# Designing a minibinder for a Novosphingobium thioredoxin domain

The target is a thioredoxin domain-containing protein from an unclassified Novosphingobium.

Target sequence: MTVRLLAALMLATLAPTAVRADPAALDLTKYRGKVVMVDFWASWCGPCKQAFPFMAQLARHYPSGDLVVITVNEERQRAAGEVFLRQVRSNLPVIWDAEGAIGKTWTVNEMPTTLLFDRKGKMRFRHQGFVPANSGEYQAQLDALIKEH

Starting minibinder: GLSPAQQSIKERLLIYAEANDYSEEALIVIYEKLAEYAGENGLTMYEQQDIFDEVFEAVEAEQREAERRARRQ

Structure prediction before any mutation:
């Protein structure tokens, strides 16, 4: 009179697939509800130097509940990236992608590359290279994404 | 290994580094020169990364050797 409950439990054991813990990986789930700007860079990237002050300005401009700016360094030699960060005096968060796995996942073939994610974590805009004259486009896209619910 | 174009760029960058005593300031200029030379040769970002890794390793090794020499004196 006790065996029927065990069969139902076996059907309920569709365990979540064991995904490799976080593909080194740009895990944005903790930022749901916020727009996320992700910038891929390297110390040997000349235009990246100009992008950092602009990103710092964006991080200050928008309410802290609306925008998160994250940078991803693609270099094998972290010390090189640290030299660059001292030069540009950046306090923006850095993910160190020494194995290149994050950059590969997002098809980063040019630097800088900037990805804009909406409040639901969906990638909506991609920028390859940085040209200061295009800074207004970044702000217009961020404004639009921030206004979405 | 590096291609002939990459080897030529690496050699030019290391000559510059040596001329400036492998200083941190020289590394900053080397980043700019690498971007210029890579663009002139149509190199991918991965080819640029490979050059930079070899240049940075060589510069770092020279800085460490200079520090060891200074401590012995």
């Amino acid at each position: 009179m006790t065996v029927r409950l065990l069969a139902a439990l076996m059907l309920a054991t569709l365990a979540p697939t064991a995904v490799r813990a976080d593909p080194a990986a740009l895990d944005l789930t903790k930022y749901r509800g916020k727009v996320v700007m992700v910038d891929f860079w390297a110390s040997w990237c000349g235009p990246c130097k100009q992008a950092f002050p602009f990103m710092a300005q964006l991080a200050r401009h928008y309410p802290s509940g609306d925008l998160v700016v994250i940078t991803v360094n693609e270099e094998r030699q972290r010390a090189a990236g640290e030299v660059f960060l001292r030069q540009v005096r950046s306090n923006l968060p850095v993910i160190w992608d020494a194995e290149g796995a994050i950059g590969k996942t997002w098809t980063v073939n040019e630097m800088p590359t900037t990805l804009l994610f909406d409040r639901k974590g969906k990638m909506r805009f991609r920028h390859q290279g940085f040209v200061p004259a295009n800074s207004g486009e970044y702000q217009a896209q961020l404004d639009a994404l921030i206004k979405e619910h | 290994g590096l291609s002939p174009a990459q080897q030529s760029i690496k050699e030019r960058l290391l000559i510059y580094a040596e001329a400036n005593d492998y200083s941190e300031e020289a590394l900053i200029v080397i980043y700019e020169k690498l971007a210029e030379y890579a663009g002139e040769n149509g190199l991918t970002m991965y080819e640029q990364q490979d050059i930079f890794d070899e240049v940075f390793e060589a510069v770092e090794a020279e800085q460490r050797e200079a520090e060891r020499r200074a401590r012995r004196q």

None of these binders has been made or tested; all structures and effects on binding are predictions.

## Round 1: E32Y, Q48E, D53Y

Problem: What follows from E32Y in the binder's helix 2, with Q48E and D53Y in helix 3?

Solution: The variant ranks worse. Neither it nor the starting design docks convincingly, so contacts cannot explain the difference. The start remains the parent sequence, the best design so far.

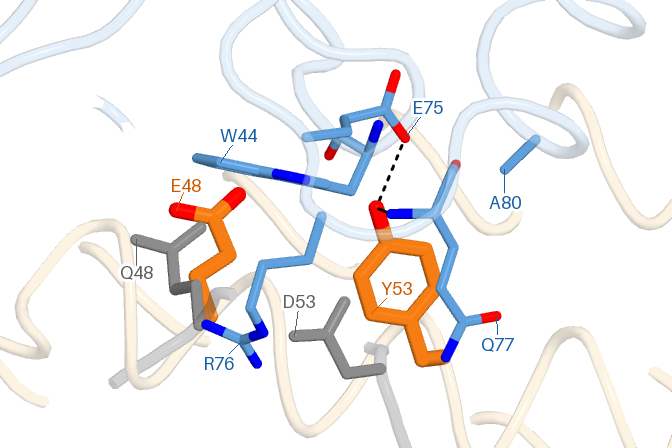
D53Y and Q48E (old side chains gray, new orange) near target Trp44, Arg76 and Gln77 (blue). Dashes in these pictures mark polar contacts in a single prediction; the description keeps to bonds found in a majority of the models.

## Round 2: Y31A, Q49S, F56K

Problem: How does the binder fare with Y31A in helix 2, plus Q49S and F56K in helix 3?

Solution: It underperforms in silico, and the substitutions are dropped. Two aromatic rings are gone, but with placement still uncertain, their role is unclear.

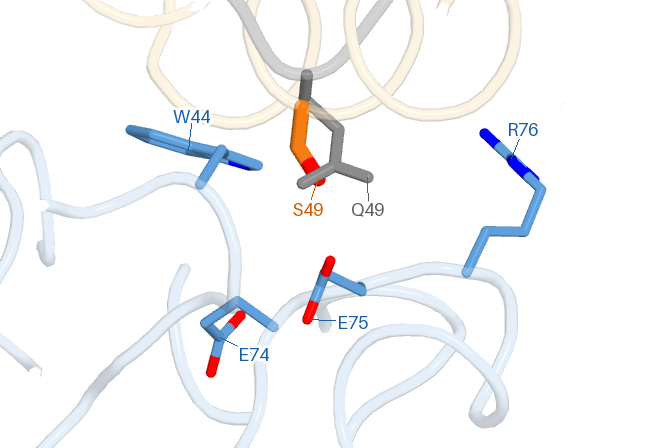
Q49S near target Trp44, Glu74 and Glu75.

## Round 3: L34H, D50S, D53E

Problem: What do L34H in helix 2 and D50S and D53E in helix 3 do together?

Solution: They rank far better and enter the parent sequence. A definite pose emerges. Binder His34 rests against target Trp44, while binder Glu53 lies against target Gln77 and hydrogen-bonds to it through its own backbone. Binder Ser50 makes no lasting contact. The credit belongs to the group.

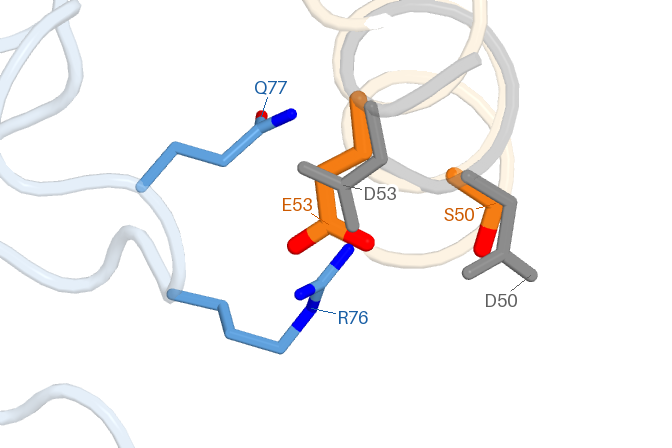
D53E and D50S with target Arg76 and Gln77.

## Round 4: Q48V, Q49N, E60Q

Problem: Does helix 3 benefit from Q48V, Q49N and E60Q?

Solution: The set is predicted to be very harmful, and docking becomes uncertain. Both original glutamines lean on target Trp44, and binder Gln49 hydrogen-bonds to that residue and the backbone of target Glu74. Shorter replacements may not reach. Binder Glu60 only grazes target Ala79.

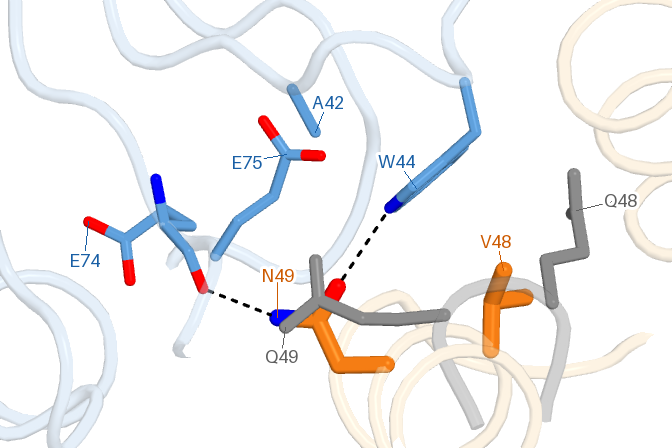
Q49N and Q48V with target Trp44, Glu74 and Glu75.

## Round 5: E53D

Problem: What if E53D alone shortens this acidic side chain by one carbon?

Solution: The variant ranks far worse. Binder Asp53 forms a salt bridge with target Arg76 but gives up the contact and hydrogen bond with target Gln77. Elsewhere, binder Ile28 gains target Val83, and binder Tyr31 loses target Lys49. In this pose, the new charge pair apparently cannot offset the losses.

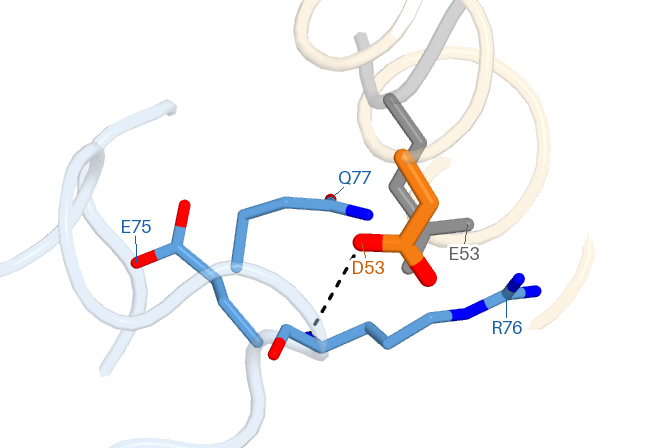
E53D with target Arg76 and Gln77.

## Round 6: E53L, F56N, E57N

Problem: How does helix 3 respond to E53L, F56N and E57N?

Solution: These substitutions are expected to hurt badly, and no reliable pose remains. In the parent sequence, Phe56 covers target Gln77, Ala79 and Ala80, a patch that a small polar asparagine probably fills poorly. Binder Glu53 and Glu57 also meet target Gln77, the latter faintly, so blame cannot be separated.

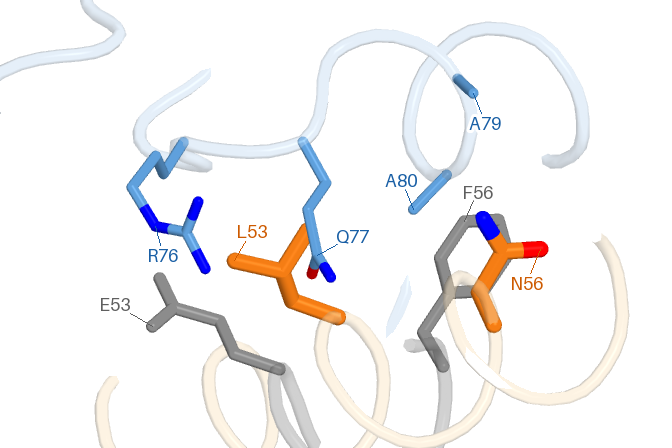
F56N and E53L, overlaid on the parent sequence's pose, with target Arg76, Gln77, Ala79 and Ala80.

## Round 7: E24R, F56Y, E57F

Problem: What comes of pairing E24R in helix 2 with F56Y and E57F in helix 3?

Solution: The result greatly underperforms in silico and has no dependable placement. Binder Glu24 originally touches target Val83 and forms a salt bridge with target Arg86, so arginine could bring repulsion. The added hydroxyl at 56 and ring at 57 may also contribute.

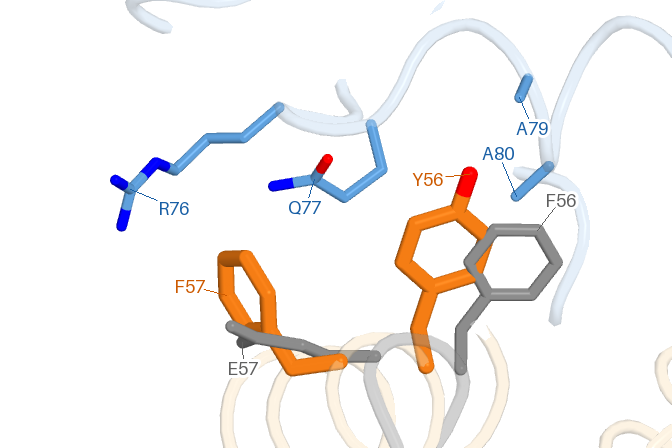
F56Y and E57F with target Gln77, Ala79 and Ala80.

## Round 8: Y46T, Q49I, F52M

Problem: What is the effect of Y46T, Q49I and F52M in helix 3?

Solution: The design ranks far worse, with its docking unresolved. Isoleucine cannot make the side-chain hydrogen bonds of binder Gln49, and methionine lacks the ring that binder Phe52 sets against target Trp44. Either could matter. Binder Tyr46 only brushes target Val108 and Asn109 in the parent sequence.

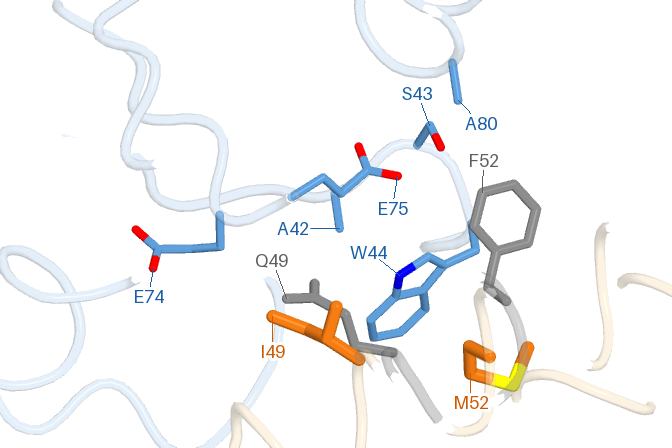
Q49I and F52M with target Trp44, Glu74 and Ala80.

## Round 9: F52L

Problem: How does F52L, one hydrophobic residue for another, perform alone?

Solution: It is predicted to be severely harmful. The model can no longer place the binder reliably, suggesting that target Trp44 needs the broad aromatic face of binder Phe52 and that hydrophobicity alone is insufficient.

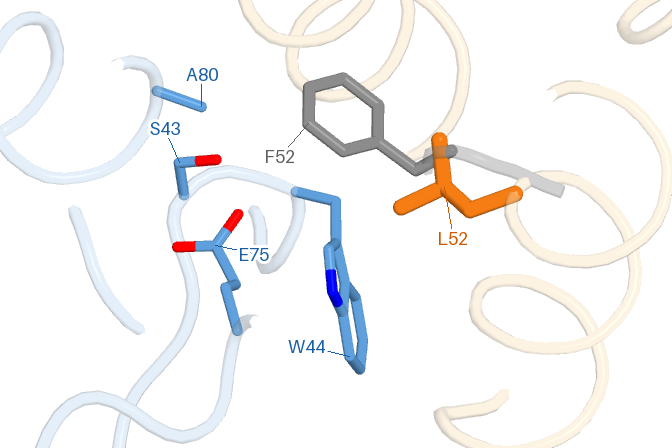
F52L with target Ser43, Trp44 and Ala80.

## Round 10: R12M

Problem: What happens when R12M removes a positive charge from helix 1?

Solution: The variant outperforms the parent sequence in silico by a wide margin and replaces it. Binder Arg12 has no consistent partner, whereas Met12 nestles against target Ser43, Trp44, Val83 and Phe84. A flexible, nonpolar chain plausibly suits this largely hydrophobic patch better than a charge.

The pose shifts, bringing binder Ile15 to target Gln87 and binder Tyr16 to target Ala79 and Ala80. In exchange, binder Glu24 loses its salt bridge, and binder Tyr31 leaves target Ser43 and Lys49.

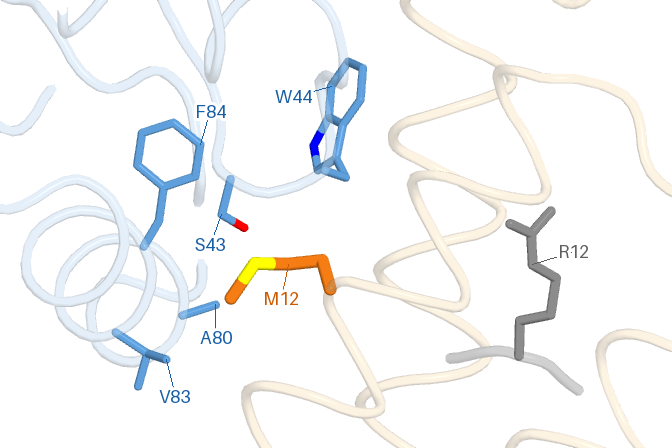
R12M, with the old binder overlaid on the new pose, beside target Ser43, Trp44, Val83 and Phe84.

## Round 11: Q49K

Problem: What does Q49K do by placing a positive charge in helix 3?

Solution: It ranks worse. Both the binder's glutamine and its replacement lie against target Trp44, so the contacts do not explain the decline.

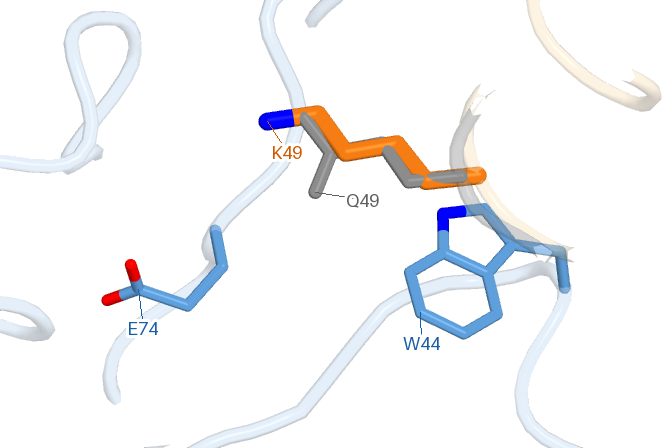
Q49K with target Trp44 and Glu74.

## Round 12: Q49L

Problem: How does a nonpolar residue fare at the same position, in Q49L?

Solution: This substitution is expected to hurt greatly, leaving the binder without a settled pose. Since lysine also falls short, the site beside target Trp44 may prefer glutamine's neutral, polar amide to either a positive charge or a branched hydrocarbon.

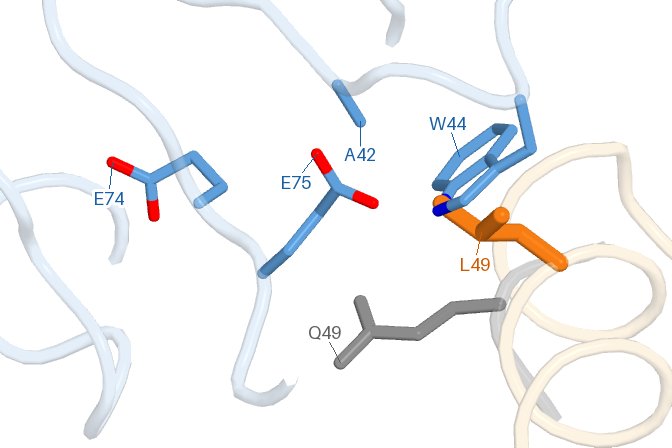
Q49L, overlaid on the parent sequence's pose, with target Trp44, Glu74 and Glu75.

## Round 13: Q7R, I28E, F56Y

Problem: What results from one substitution per helix: Q7R, I28E and F56Y?

Solution: The combination ranks far worse. Binder Tyr56 keeps target Gln77 and adds Ala80, binder Glu28 skims target Gln87, and position 7 stays unengaged. However, the pose moves, separating binder Met12 from target Ser43, Trp44 and Val83. That loss probably outweighs the hydrogen bonds regained by binder Gln49 and Glu53.

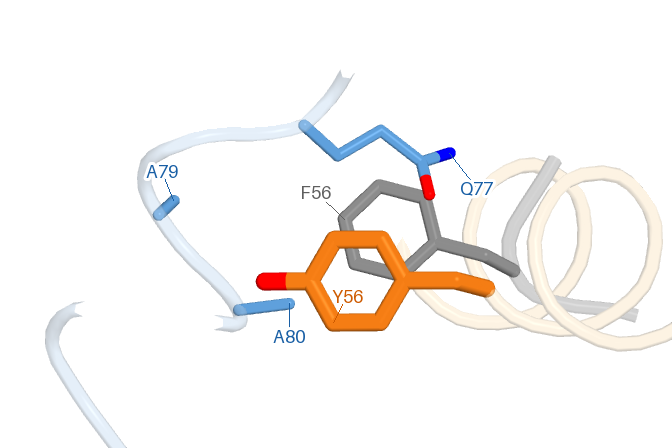
F56Y with target Gln77, Ala79 and Ala80.

## Round 14: S8A, M45I, F56Y

Problem: How does F56Y perform alongside S8A in helix 1 and M45I in helix 3?

Solution: The variant underperforms heavily in silico. Binder Ala8 loses serine's faint contact with target Trp44 and Gly46, and binder Ile45 misses target Val108, which methionine reaches. Binder Tyr56 again adds target Ala80. The binder shifts, restoring its Glu24 salt bridge but pulling its Met12 off most partners. No single cause is isolated.

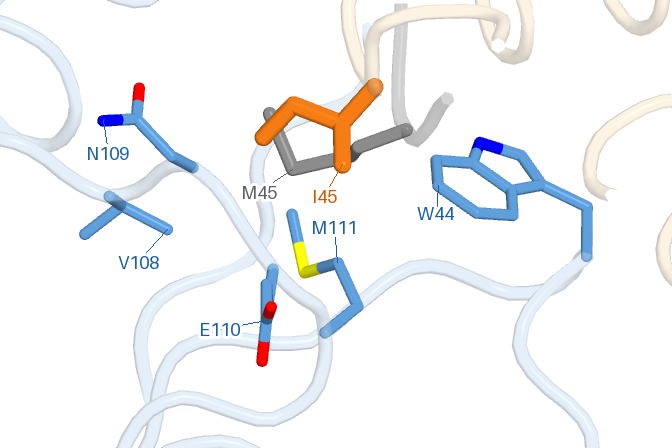
M45I with target Trp44 and Val108 through Met111.

## Round 15: A35E, Y46F, E53D

Problem: What do A35E in helix 2 and Y46F and E53D in helix 3 change?

Solution: Together they are predicted to be harmless, ranking about level, and the parent sequence stays. Binder Phe46 still touches target Asn109 but lacks tyrosine's hydrogen bonds to it and to the Val108 backbone. Binder Asp53 loses the salt bridge that Glu53 makes with target Arg76 in this pose. Binder Glu35 finds no steady partner, while binder Phe52 gains target Gln77.

These polar bonds appear dispensable here. The contrast with round 5 suggests that the cost of E53D depends on the pose or the accompanying substitutions.

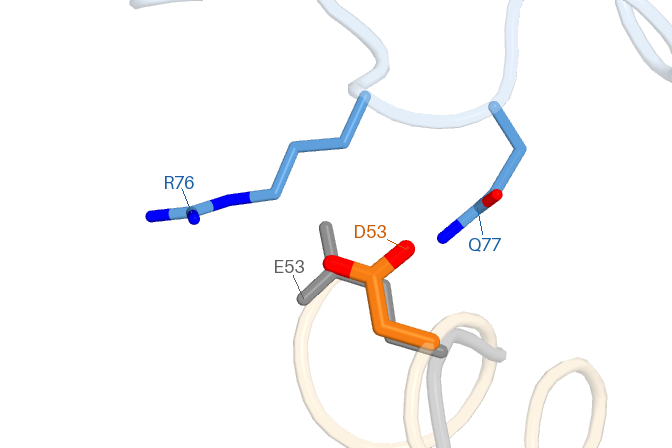
E53D with target Arg76 and Gln77.

## Round 16: N20Q, M45L, E57L

Problem: What follows from N20Q in helix 1, with M45L and E57L in helix 3?

Solution: The set ranks far worse. Binder Leu57 gains target Gln77, but binder Gln20 loses a light touch on target Val83, and binder Leu45 misses target Val108, as isoleucine does. The pose moves, and binder Met12 again leaves target Ser43, Trp44 and Val83. Methionine's unbranched reach at 45 may help hold the arrangement, though that position is never varied alone.

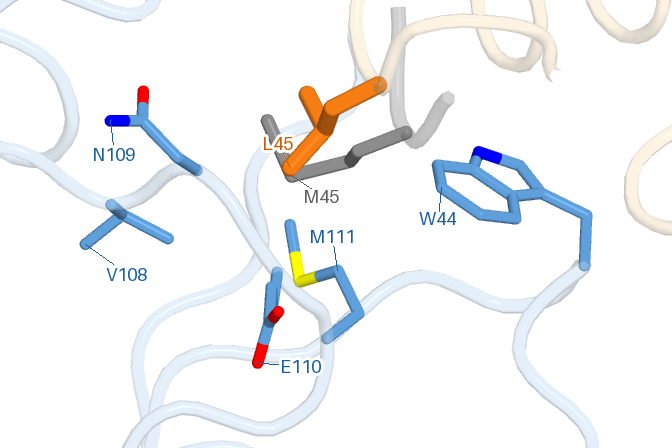
M45L with target Trp44 and Val108 through Met111.

## What the target wants from a binder

The best design comes from round 10 and carries R12M, L34H, D50S and D53E. It ranks far better than the start, with a confidently predicted interface.

Final sequence: GLSPAQQSIKEMLLIYAEANDYSEEALIVIYEKHAEYAGENGLTMYEQQSIFEEVFEAVEAEQREAERRARRQ

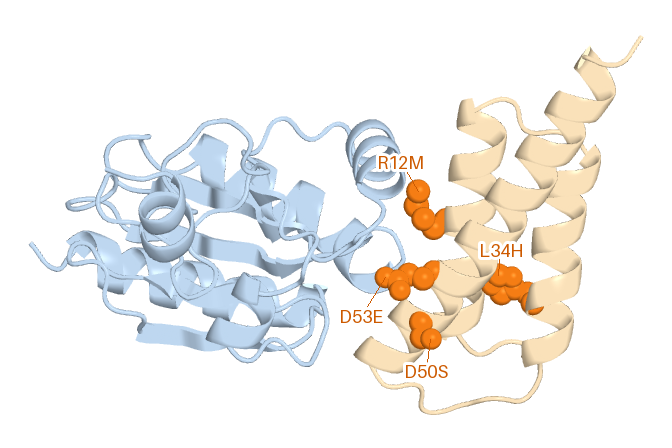
The final complex, with the target pale blue, the binder pale orange and side chains that differ from the start as orange spheres.

The predictions favor surrounding target Trp44 with binder Met12, Met45, Gln48, Gln49 and Phe52. Single substitutions give the clearest support: flexible, nonpolar methionine over arginine at 12, an aromatic ring over leucine at 52, and neutral, polar glutamine over lysine or leucine at 49.

Around that core, binder Ile15, Tyr16 and Ala19 offer hydrophobic surface to the target helix bearing Ala79, Val83 and Gln87. On less direct evidence, the predictions favor unbranched Met45 along the target's Val108 to Met111 loop and Phe56 against target Gln77. Binder Tyr46 and Glu53 add polar bonds that appear more negotiable, although glutamate is the safer choice at 53.

The predictions argue against shrinking the ring at 52, putting leucine or lysine at 49, or gaining peripheral contacts at the cost of pulling binder Met12 from its hydrophobic patch.